# Recognizing a strand edge and its neighboring surface on trehalose 6-phosphate phosphatase

An exposed β-strand offers a binder backbone hydrogen bonds, but water can make those too. When aromatic, aliphatic and charged side chains lie alongside it, the binder must keep the strand in register while covering the nonpolar surface and accommodating the charges. This was the problem posed to a 79-residue minibinder by trehalose 6-phosphate phosphatase from Enterobacteriaceae. All structures here were modelled, and every statement about binding is a prediction drawn from those models, not a measurement.

Target sequence: MADLLTAPPVLPGKYAWFFDLDGTLAGIQPHPDDVVVPDTVLEDLHQLSQMNAGALALISGRSMAELDMLAGPYHFPLAGVHGAERRDIHDQLHIVSLPEALINTLHAELIASLAQLPGTELEAKGMAFALHYRQAPHHEAAIFSIARCLADAHPQLALQPGKCVVEIKPEG

Starting binder: SAREREALLEHRLSVLAIADIMARTRYRAVPDISAVAVVTPPQDLTPGERARTDALVRRLGYRIIGSTRQLTILERLNR

In silico complex, binder last:
């Protein structure tokens, strides 16, 4: 591993460390389910956390349950689902959620809306939805218009643009 | 499917998204935190995305003082 953990910056004091797990701590894999964080990396993260009063968090689009599986025997502060599921340094859970009725309404409306945009894809992520347009970049404006309309109609929602994707998630 | 796999590989957090998560995680409760280290895959931020990231980081009381391919360092502002 390029030892990102071996040369702390020259600034005095303790650091809060935030690691985007996929593509840094775990290699890029053809199948996301095959991702493994090596035991030596986990041990290094644990040591780094101890040196910084527990101020080390793993950040991901994955669920916290998946992150805990990848962390093996260690128990880190986590931010899963791009922050909608969080565990802080005091082991307190912060779950930002939407009413079930709203989730069901959004899901149905998004299925119908994206069906009119060939090449786009809807990813339902429990309390969040990702609108993918990589295979249909000419639909980018329509995708953002759909997402913006939903966010405007429902103050509980926030938009997070990404690489050929816009995510609709709980505001919080 | 291959489409789902590709989407997951590209669904990485940006520095902007991590800065937003930092705002929500209450890491400031840890005494003596003077800096933040953010480790991400390399980022190709547009100038607008970088400006929004800088603004959010400043709102948190920090500034970006250095960035390598995978490591971005934020210095606590002494104010």
């Amino acid at each position: 591993m390029a030892d990102l953990l071996t040369a702390p910056p020259v600034l005095p004091g303790k650091y809060a460390w935030f690691f985007d797990l996929d593509g840094t701590l775990a290699g890029i894999q053809p199948h996301p389910d095959d991702v493994v964080v090596p035991d030596t990396v986990l041990e290094d993260l644990h040591q780094l956390s101890q040196m910084n009063a527990g101020a080390l968090a793993l950040i991901s689009g994955r669920s916290m349950a998946e992150l805990d599986m990848l962390a093996g025997p260690y128990h880190f502060p986590l931010a899963g689902v791009h922050g909608a599921e969080r565990r802080d340094i005091h082991d307190q859970l912060h779950i930002v959620s939407l009413p079930e009725a709203l989730i069901n309404t959004l899901h149905a409306e998004l299925i119908a809306s994206l069906a009119q945009l060939p090449g786009t894809e809807l990813e339902a992520k429990g309390m969040a939805f990702a609108l993918h347009y990589r295979q249909a970049p000419h639909h980018e404006a329509a995708i953002f218009s759909i997402a913006r309309c939903l966010a405007d109609a429902h103050p509980q929602l926030a938009l997070q643009p990404g690489k050929c994707v816009v995510e609709i998630k709980p505001e919080g | 499917s291959a489409r789902e796999r590709e989407a997951l590989l590209e669904h990485r957090l940006s520095v902007l998204a991590i800065a937003d998560i930092m705002a929500r995680t209450r890491y400031r409760a840890v005494p003596d935190i003077s800096a933040v280290a953010v480790v991400t895959p390399p980022q190709d931020l547009t100038p607008g995305e970088r400006a929004r990231t800088d603004a959010l980081v400043r709102r948190l009381g920090y500034r970006i003082i250095g960035s390598t391919r995978q490591l971005t360092i934020l210095e606590r502002l002494n104010r």

At the outset, the binder's first strand paired with the target's backbone from Lys14 to Asp20, and its first helix lay across the target's Phe18, Ile59 and His82. Each design carried one or two substitutions in the template, the best binder up to that point, and was compared with it.

## The first helix and the loop beyond it

With A17P, in the binder's first helix, computed binding went down. Neither alanine nor proline held a lasting contact with the target, but the binder settled differently and its Ile21 left the target's Gly83. Proline lacks the amide hydrogen a helix needs, so the effect was probably indirect.

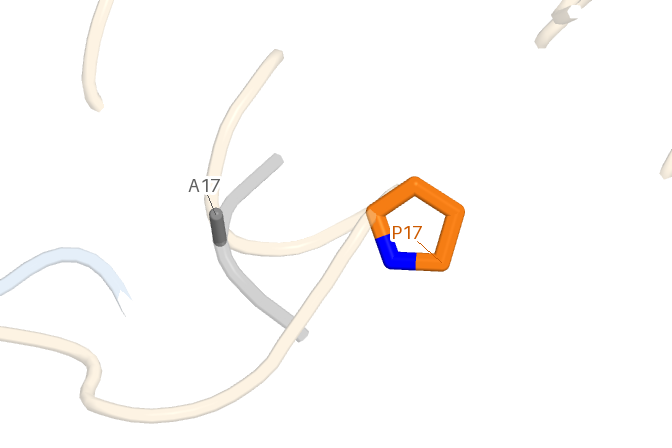
The A17P site, with no target residue near enough to draw; close-ups show the old side chain in gray, the new one in orange and target residues in blue. Here and below, any dashes link polar atoms that lie close in one sampled model; the discussion ignores those that don't recur across predictions.

D32Q, in the loop after the helix, left predicted affinity about level. Asp32 had shared a backbone hydrogen bond with the target's Lys14, whereas glutamine only grazed Lys14 and Ala53. New contacts from the binder's Ile18 and Tyr27 may have compensated.

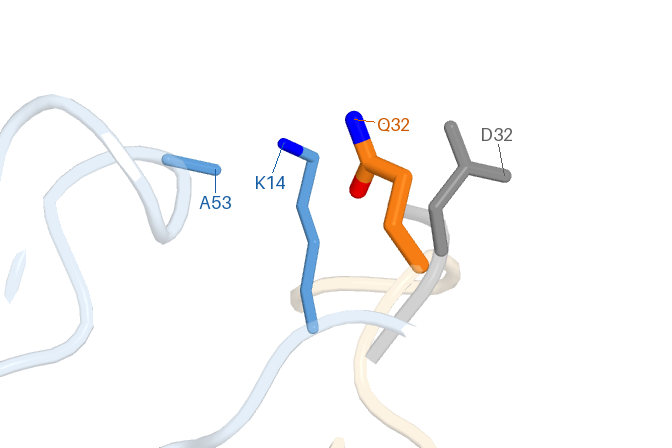
D32Q with the target's Lys14 and Ala53.

The modelled interaction was essentially unchanged by A17E. Glutamate reached from the helix to form a hydrogen bond with the target's His82, which alanine could not do. Such a bond may only repay the cost of taking water away from a carboxylate.

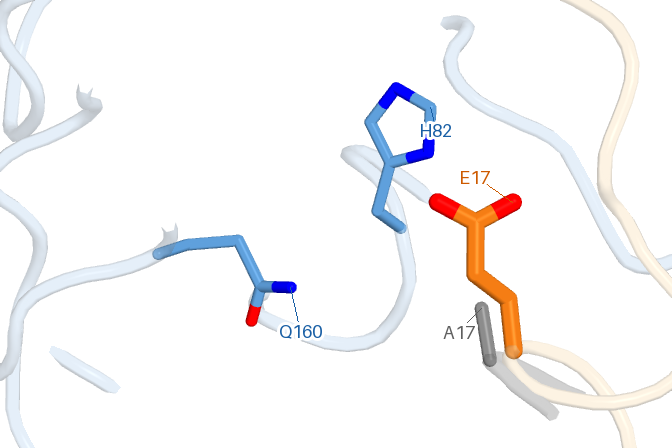
A17E with the target's His82 and Gln160.

E10R, earlier in the helix, came out even with the template in the prediction. Glu10 had formed a salt bridge with the target's Arg134; arginine instead paired with the target's Glu121 and rested against His132. This stretch of the surface offered a partner for either charge.

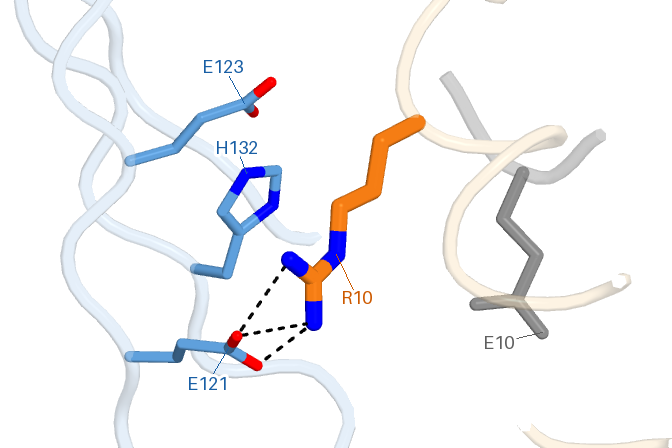
E10R with the target's Glu121, Glu123 and His132.

E10D also made no clear difference to computed binding. The shorter acid lost the bridge to the target's Arg134 and found no replacement, and the binder moved. Together, the two variants suggested that the original ion pair contributed little.

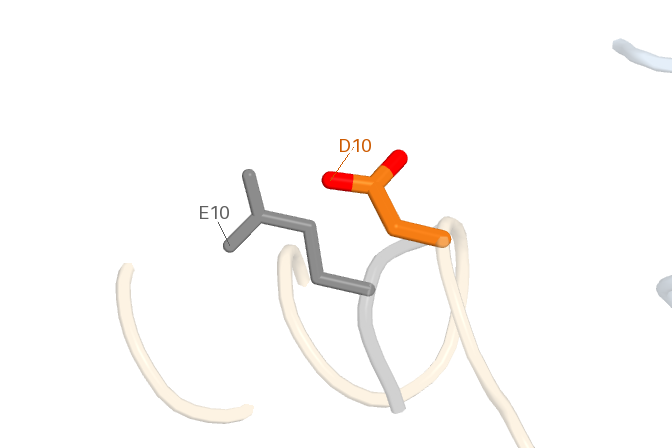
The E10D site, with no target residue near enough to draw.

## The pairing strand and its flanking loops

A design combining L8Q in the helix with T40D just past the first strand was predicted to weaken binding. Position 8 had no steady partner before or after. Thr40 had lain against the target's Asp20, but aspartate merely brushed the target's Thr24, and the binder shifted. Repulsion between the acids was plausible, though neither substitution was tested alone.

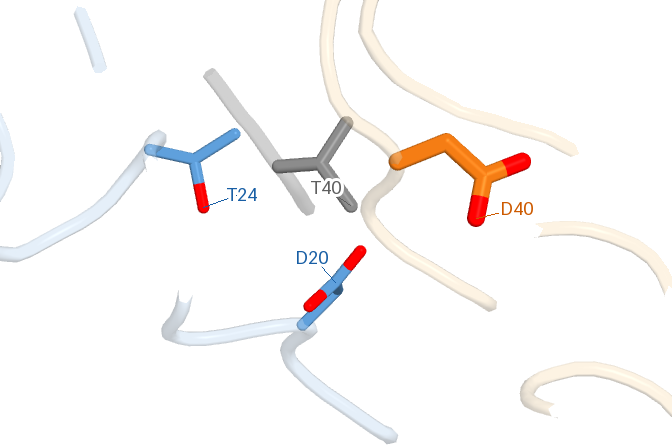
T40D with the target's Asp20 and Thr24.

Predicted affinity rose with A35D, at the start of the strand, and this design became the template. Aspartate kept alanine's contact with the target's Tyr15 and its backbone bond to Ala16, but lost the bond to Lys14. As the binder repositioned, its His11 gained a hydrogen bond to the target's Asp20, and its Val15 met the same residue. The local contacts did not explain the gain, which may have come from the new placement.

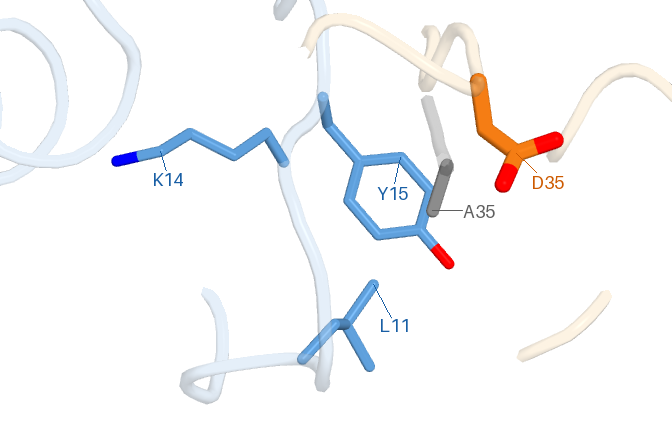
A35D with the target's Leu11, Lys14 and Tyr15.

S34P, in the loop entering the strand, sent computed binding sharply down. Serine had only skimmed the target's Lys14, while proline pressed against Ala16. The binder moved, and its Ala23, Arg26 and Tyr27 lost contacts with the target's Phe18, Asp88 and Ala16, respectively. In this template, the rigid ring apparently disturbed the seating of the helix.

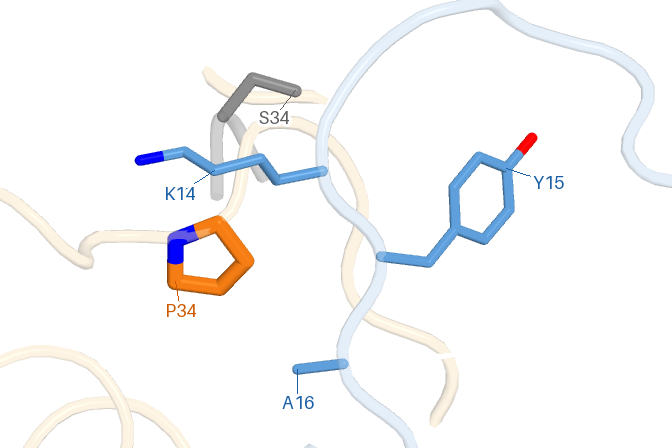
S34P with the target's Lys14, Tyr15 and Ala16.

## The helix face and the strand beside it

S14R and R26F, made together in the helix, came out ahead in the prediction and were both carried forward. Ser14 had lacked a stable partner; arginine donated a hydrogen bond to the target's Gln160, although it approached the like-charged Lys169. Arg26 had touched the target's Asp88 and hydrogen-bonded to His94. Phenylalanine instead settled among the target's Ala16, Phe18, Ala55, Leu56, Ala57, Pro77 and Ile89, while the binder's Tyr27 left Ala16 and Phe18. Burying a ring in this nonpolar patch was an attractive explanation, but the credit belonged to the pair.

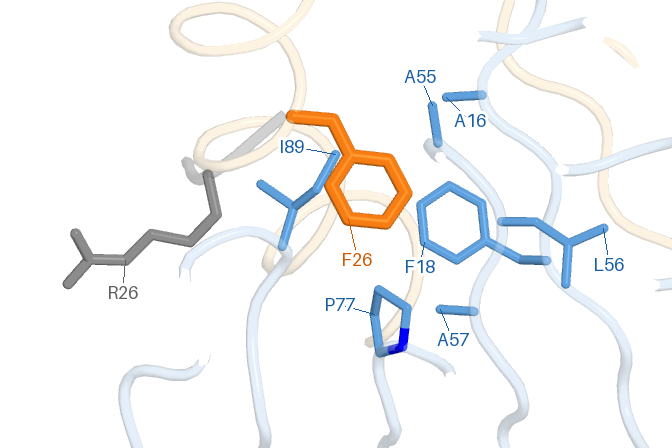
R26F with the target's Ala16, Phe18, Ala55, Leu56, Ala57, Pro77 and Ile89.

On the new template, S34P left the modelled interaction about as strong as before. Serine had by now formed hydrogen bonds to the backbone of the target's Pro12 and Lys14, and proline gave them up for a glancing touch on Lys14. The binder stayed in place this time, but the contacts did not explain why the lost bonds cost so little.

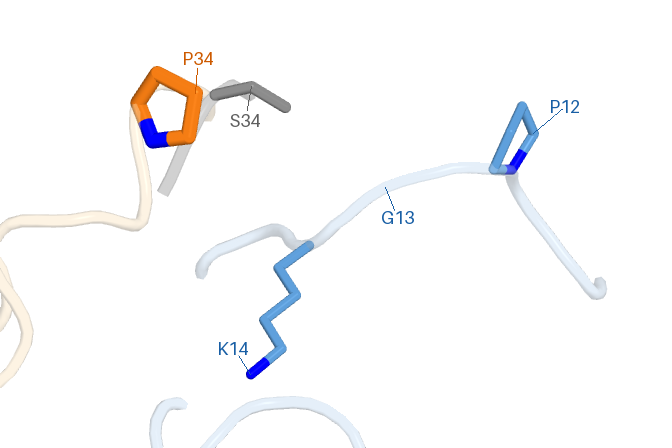
S34P with the target's Pro12, Gly13 and Lys14.

Predicted affinity held steady with R14L. Leucine exchanged the hydrogen bond to the target's Gln160 for nonpolar contact with Gln160 and His82, and removed the positive charge near Lys169. Arginine's particular chemistry therefore seemed dispensable at this helix position.

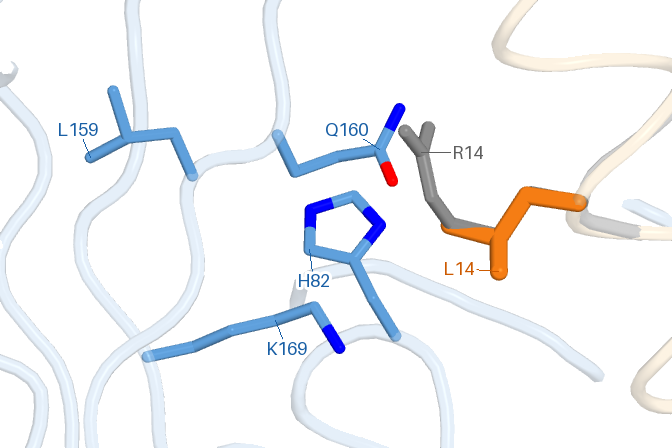
R14L with the target's His82, Leu159, Gln160 and Lys169.

V39W, at the far end of the strand, had no clear effect on computed binding. Valine had fitted against the target's Trp17 and Phe19 and made backbone bonds to Phe18 and Asp20; tryptophan kept only a faint contact with Asp20. The larger ring gained no steady grip, and the level outcome was not explained by these losses.

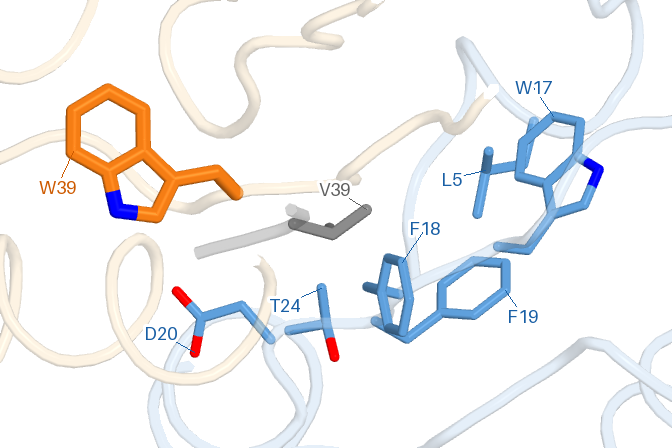
V39W with the target's Leu5, Trp17, Phe18, Phe19, Asp20 and Thr24.

M22L came out neither ahead nor behind in the prediction. From the helix, methionine had reached the target's Phe18, Ala57, Pro77, Leu78 and Ala79. The shorter, branched leucine retained Phe18 but otherwise lay against the target's Arg86 and Asp88. Covering the aromatic ring may have been enough.

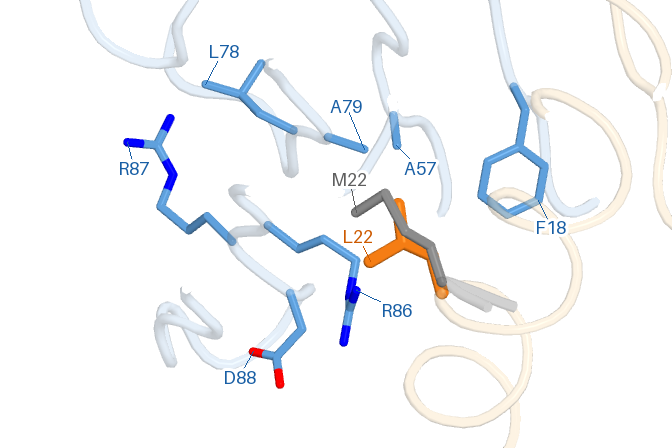
M22L with the target's Phe18, Ala57, Leu78, Ala79, Arg86, Arg87 and Asp88.

## The strand and the adjoining sheet

D35A, which restored the original residue, was predicted to strengthen binding and gave the next template. Both residues touched the target's Tyr15 and bonded to the backbone of Ala16. Elsewhere, the binder's Met22, Val39 and Ile65 gained contacts with the target's Arg86, Thr24 and Val10, respectively, while a few others lapsed. Since the opposite substitution had helped earlier, the preference probably depended on context, which now included the binder's Arg14 and Phe26.

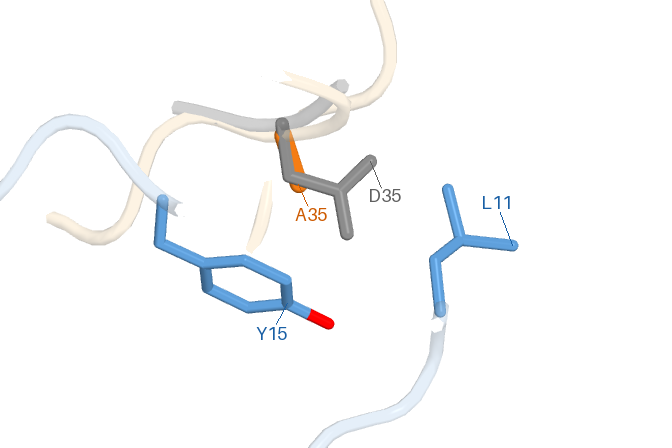
D35A with the target's Leu11 and Tyr15.

The modelled interaction got weaker when V36A in the strand was paired with Q70L in a later loop. Alanine still met the target's Phe18, with less side chain to offer. Gln70 had hardly reached the target's Leu4 and Thr24, whereas leucine lay against Phe19. The binder shifted, and its Ser34 lost a hydrogen bond to the target's Pro12. Thinner cover over Phe18 might have contributed, but the two effects could not be separated.

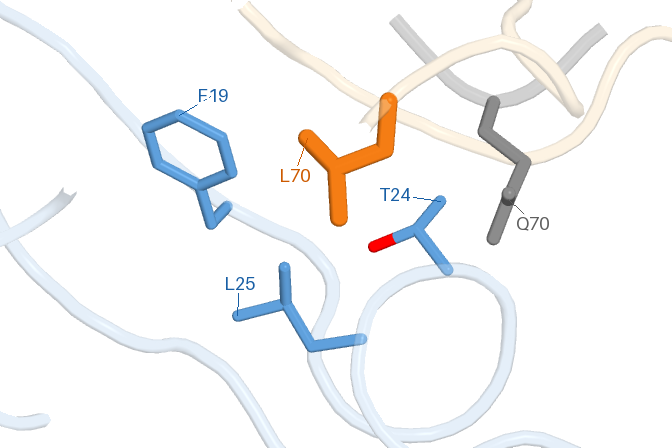
Q70L with the target's Phe19, Thr24 and Leu25.

With V36I, predicted affinity stayed much the same. Isoleucine rested on the target's Phe18 as valine had. Both are β-branched and suit a strand, and the extra carbon brought no evident benefit.

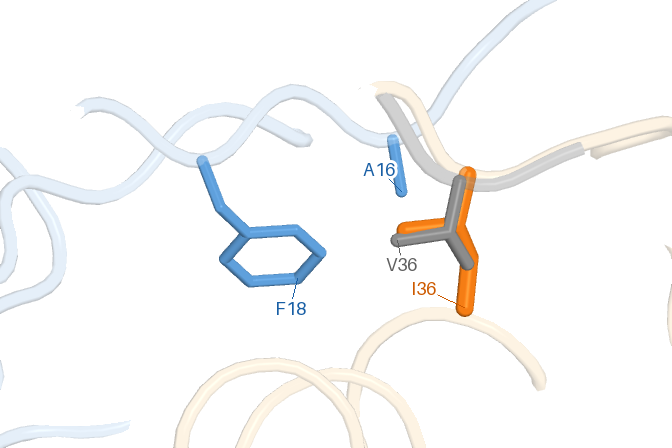
V36I with the target's Ala16 and Phe18.

S34N together with I73R, in the third strand, produced no appreciable change in computed binding. Asparagine kept the backbone-to-backbone bond with the target's Lys14, but lost serine's other hydrogen bonds and its contact with Leu11. Arginine lay against the target's Val10 and Tyr15 as isoleucine had, presumably through its aliphatic stem. The binder's Asp32 also gained a backbone bond to the target's Lys14.

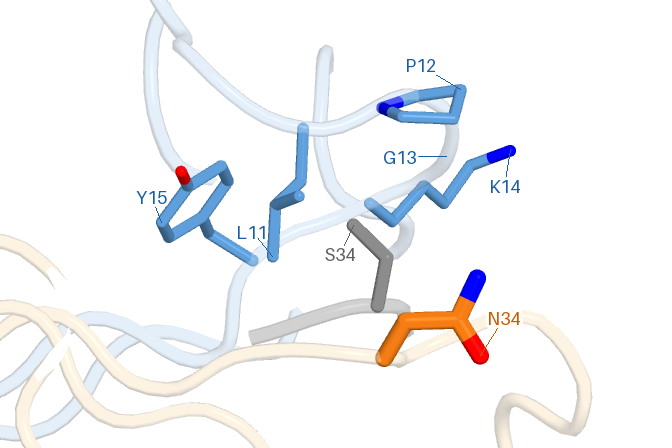
S34N with the target's Leu11, Pro12, Gly13, Lys14 and Tyr15.

S34P, made in the template with alanine restored at 35, came out behind in the prediction. Serine's bonds to the target's Pro12 and Lys14 disappeared, and proline took over the contact with Tyr15 and the backbone bond to Ala16. The binder's Ala35 left Tyr15, and its Asp32 lost a salt bridge to the target's Lys14. This resembled a slip in strand register. Across the templates, proline seemed costly when it moved toward the target's Ala16 and tolerable when it stayed by Lys14.

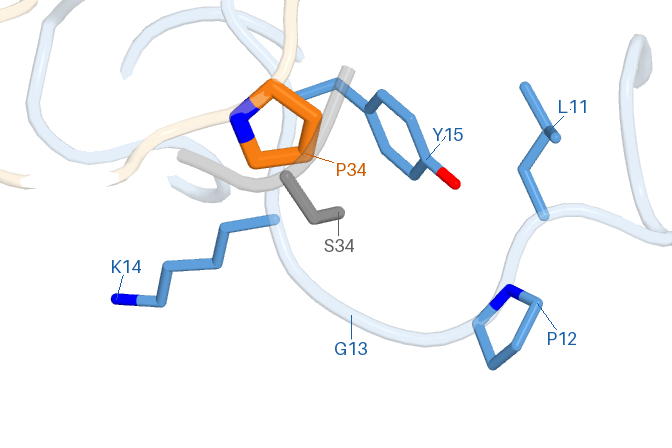
S34P with the target's Leu11, Pro12, Gly13, Lys14 and Tyr15.

## The whole interface

The best design was the template produced by D35A. It differed from the starting binder only by S14R and R26F, yet its predicted binding was far stronger, and its interface was modelled with confidence.

Its sequence: SAREREALLEHRLRVLAIADIMARTFYRAVPDISAVAVVTPPQDLTPGERARTDALVRRLGYRIIGSTRQLTILERLNR

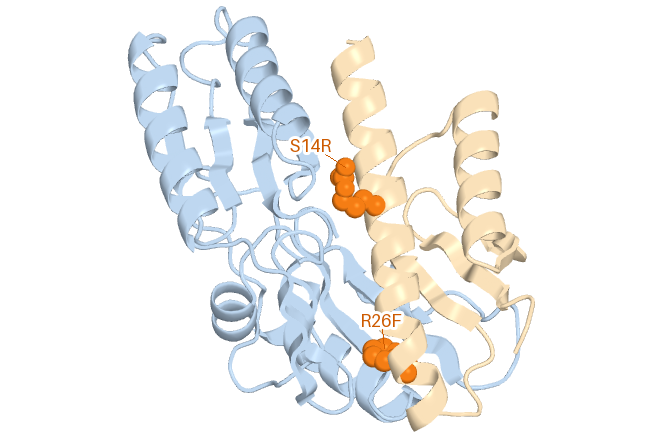
The whole complex, with the target in pale blue, the binder in pale orange and the side chains that differ from the start as orange spheres.

The predictions favored a binder that combined backbone pairing with nonpolar cover. Binder positions 34, 35, 37 and 39 bonded to the target's backbone from Lys14 to Asp20. Serine suited 34, alanine suited 35 once the helix had changed, and valine or isoleucine suited 36, over the target's Phe18. Valine at 39 fitted against the target's Trp17 and Phe19, and greater bulk added nothing.

On the helix, the favored arrangement put phenylalanine at 26, in the patch formed by the target's Ala16, Phe18, Pro77 and Ile89, together with arginine or leucine at 14, beside the target's Gln160. Methionine or leucine served at 22. The binder's Val15 and Ile18 covered the target's Ile59, and its His11 bonded to the target's Asp20, though these positions were never varied. Changing the charge at 10 or adding a hydrogen bond at 17 brought no predicted gain.

The models argued against proline within the helix at 17 or at the strand entrance at 34. Less certainly, because each came with a second substitution, they cautioned against an acid at 40 near the target's Asp20 and a smaller side chain at 36.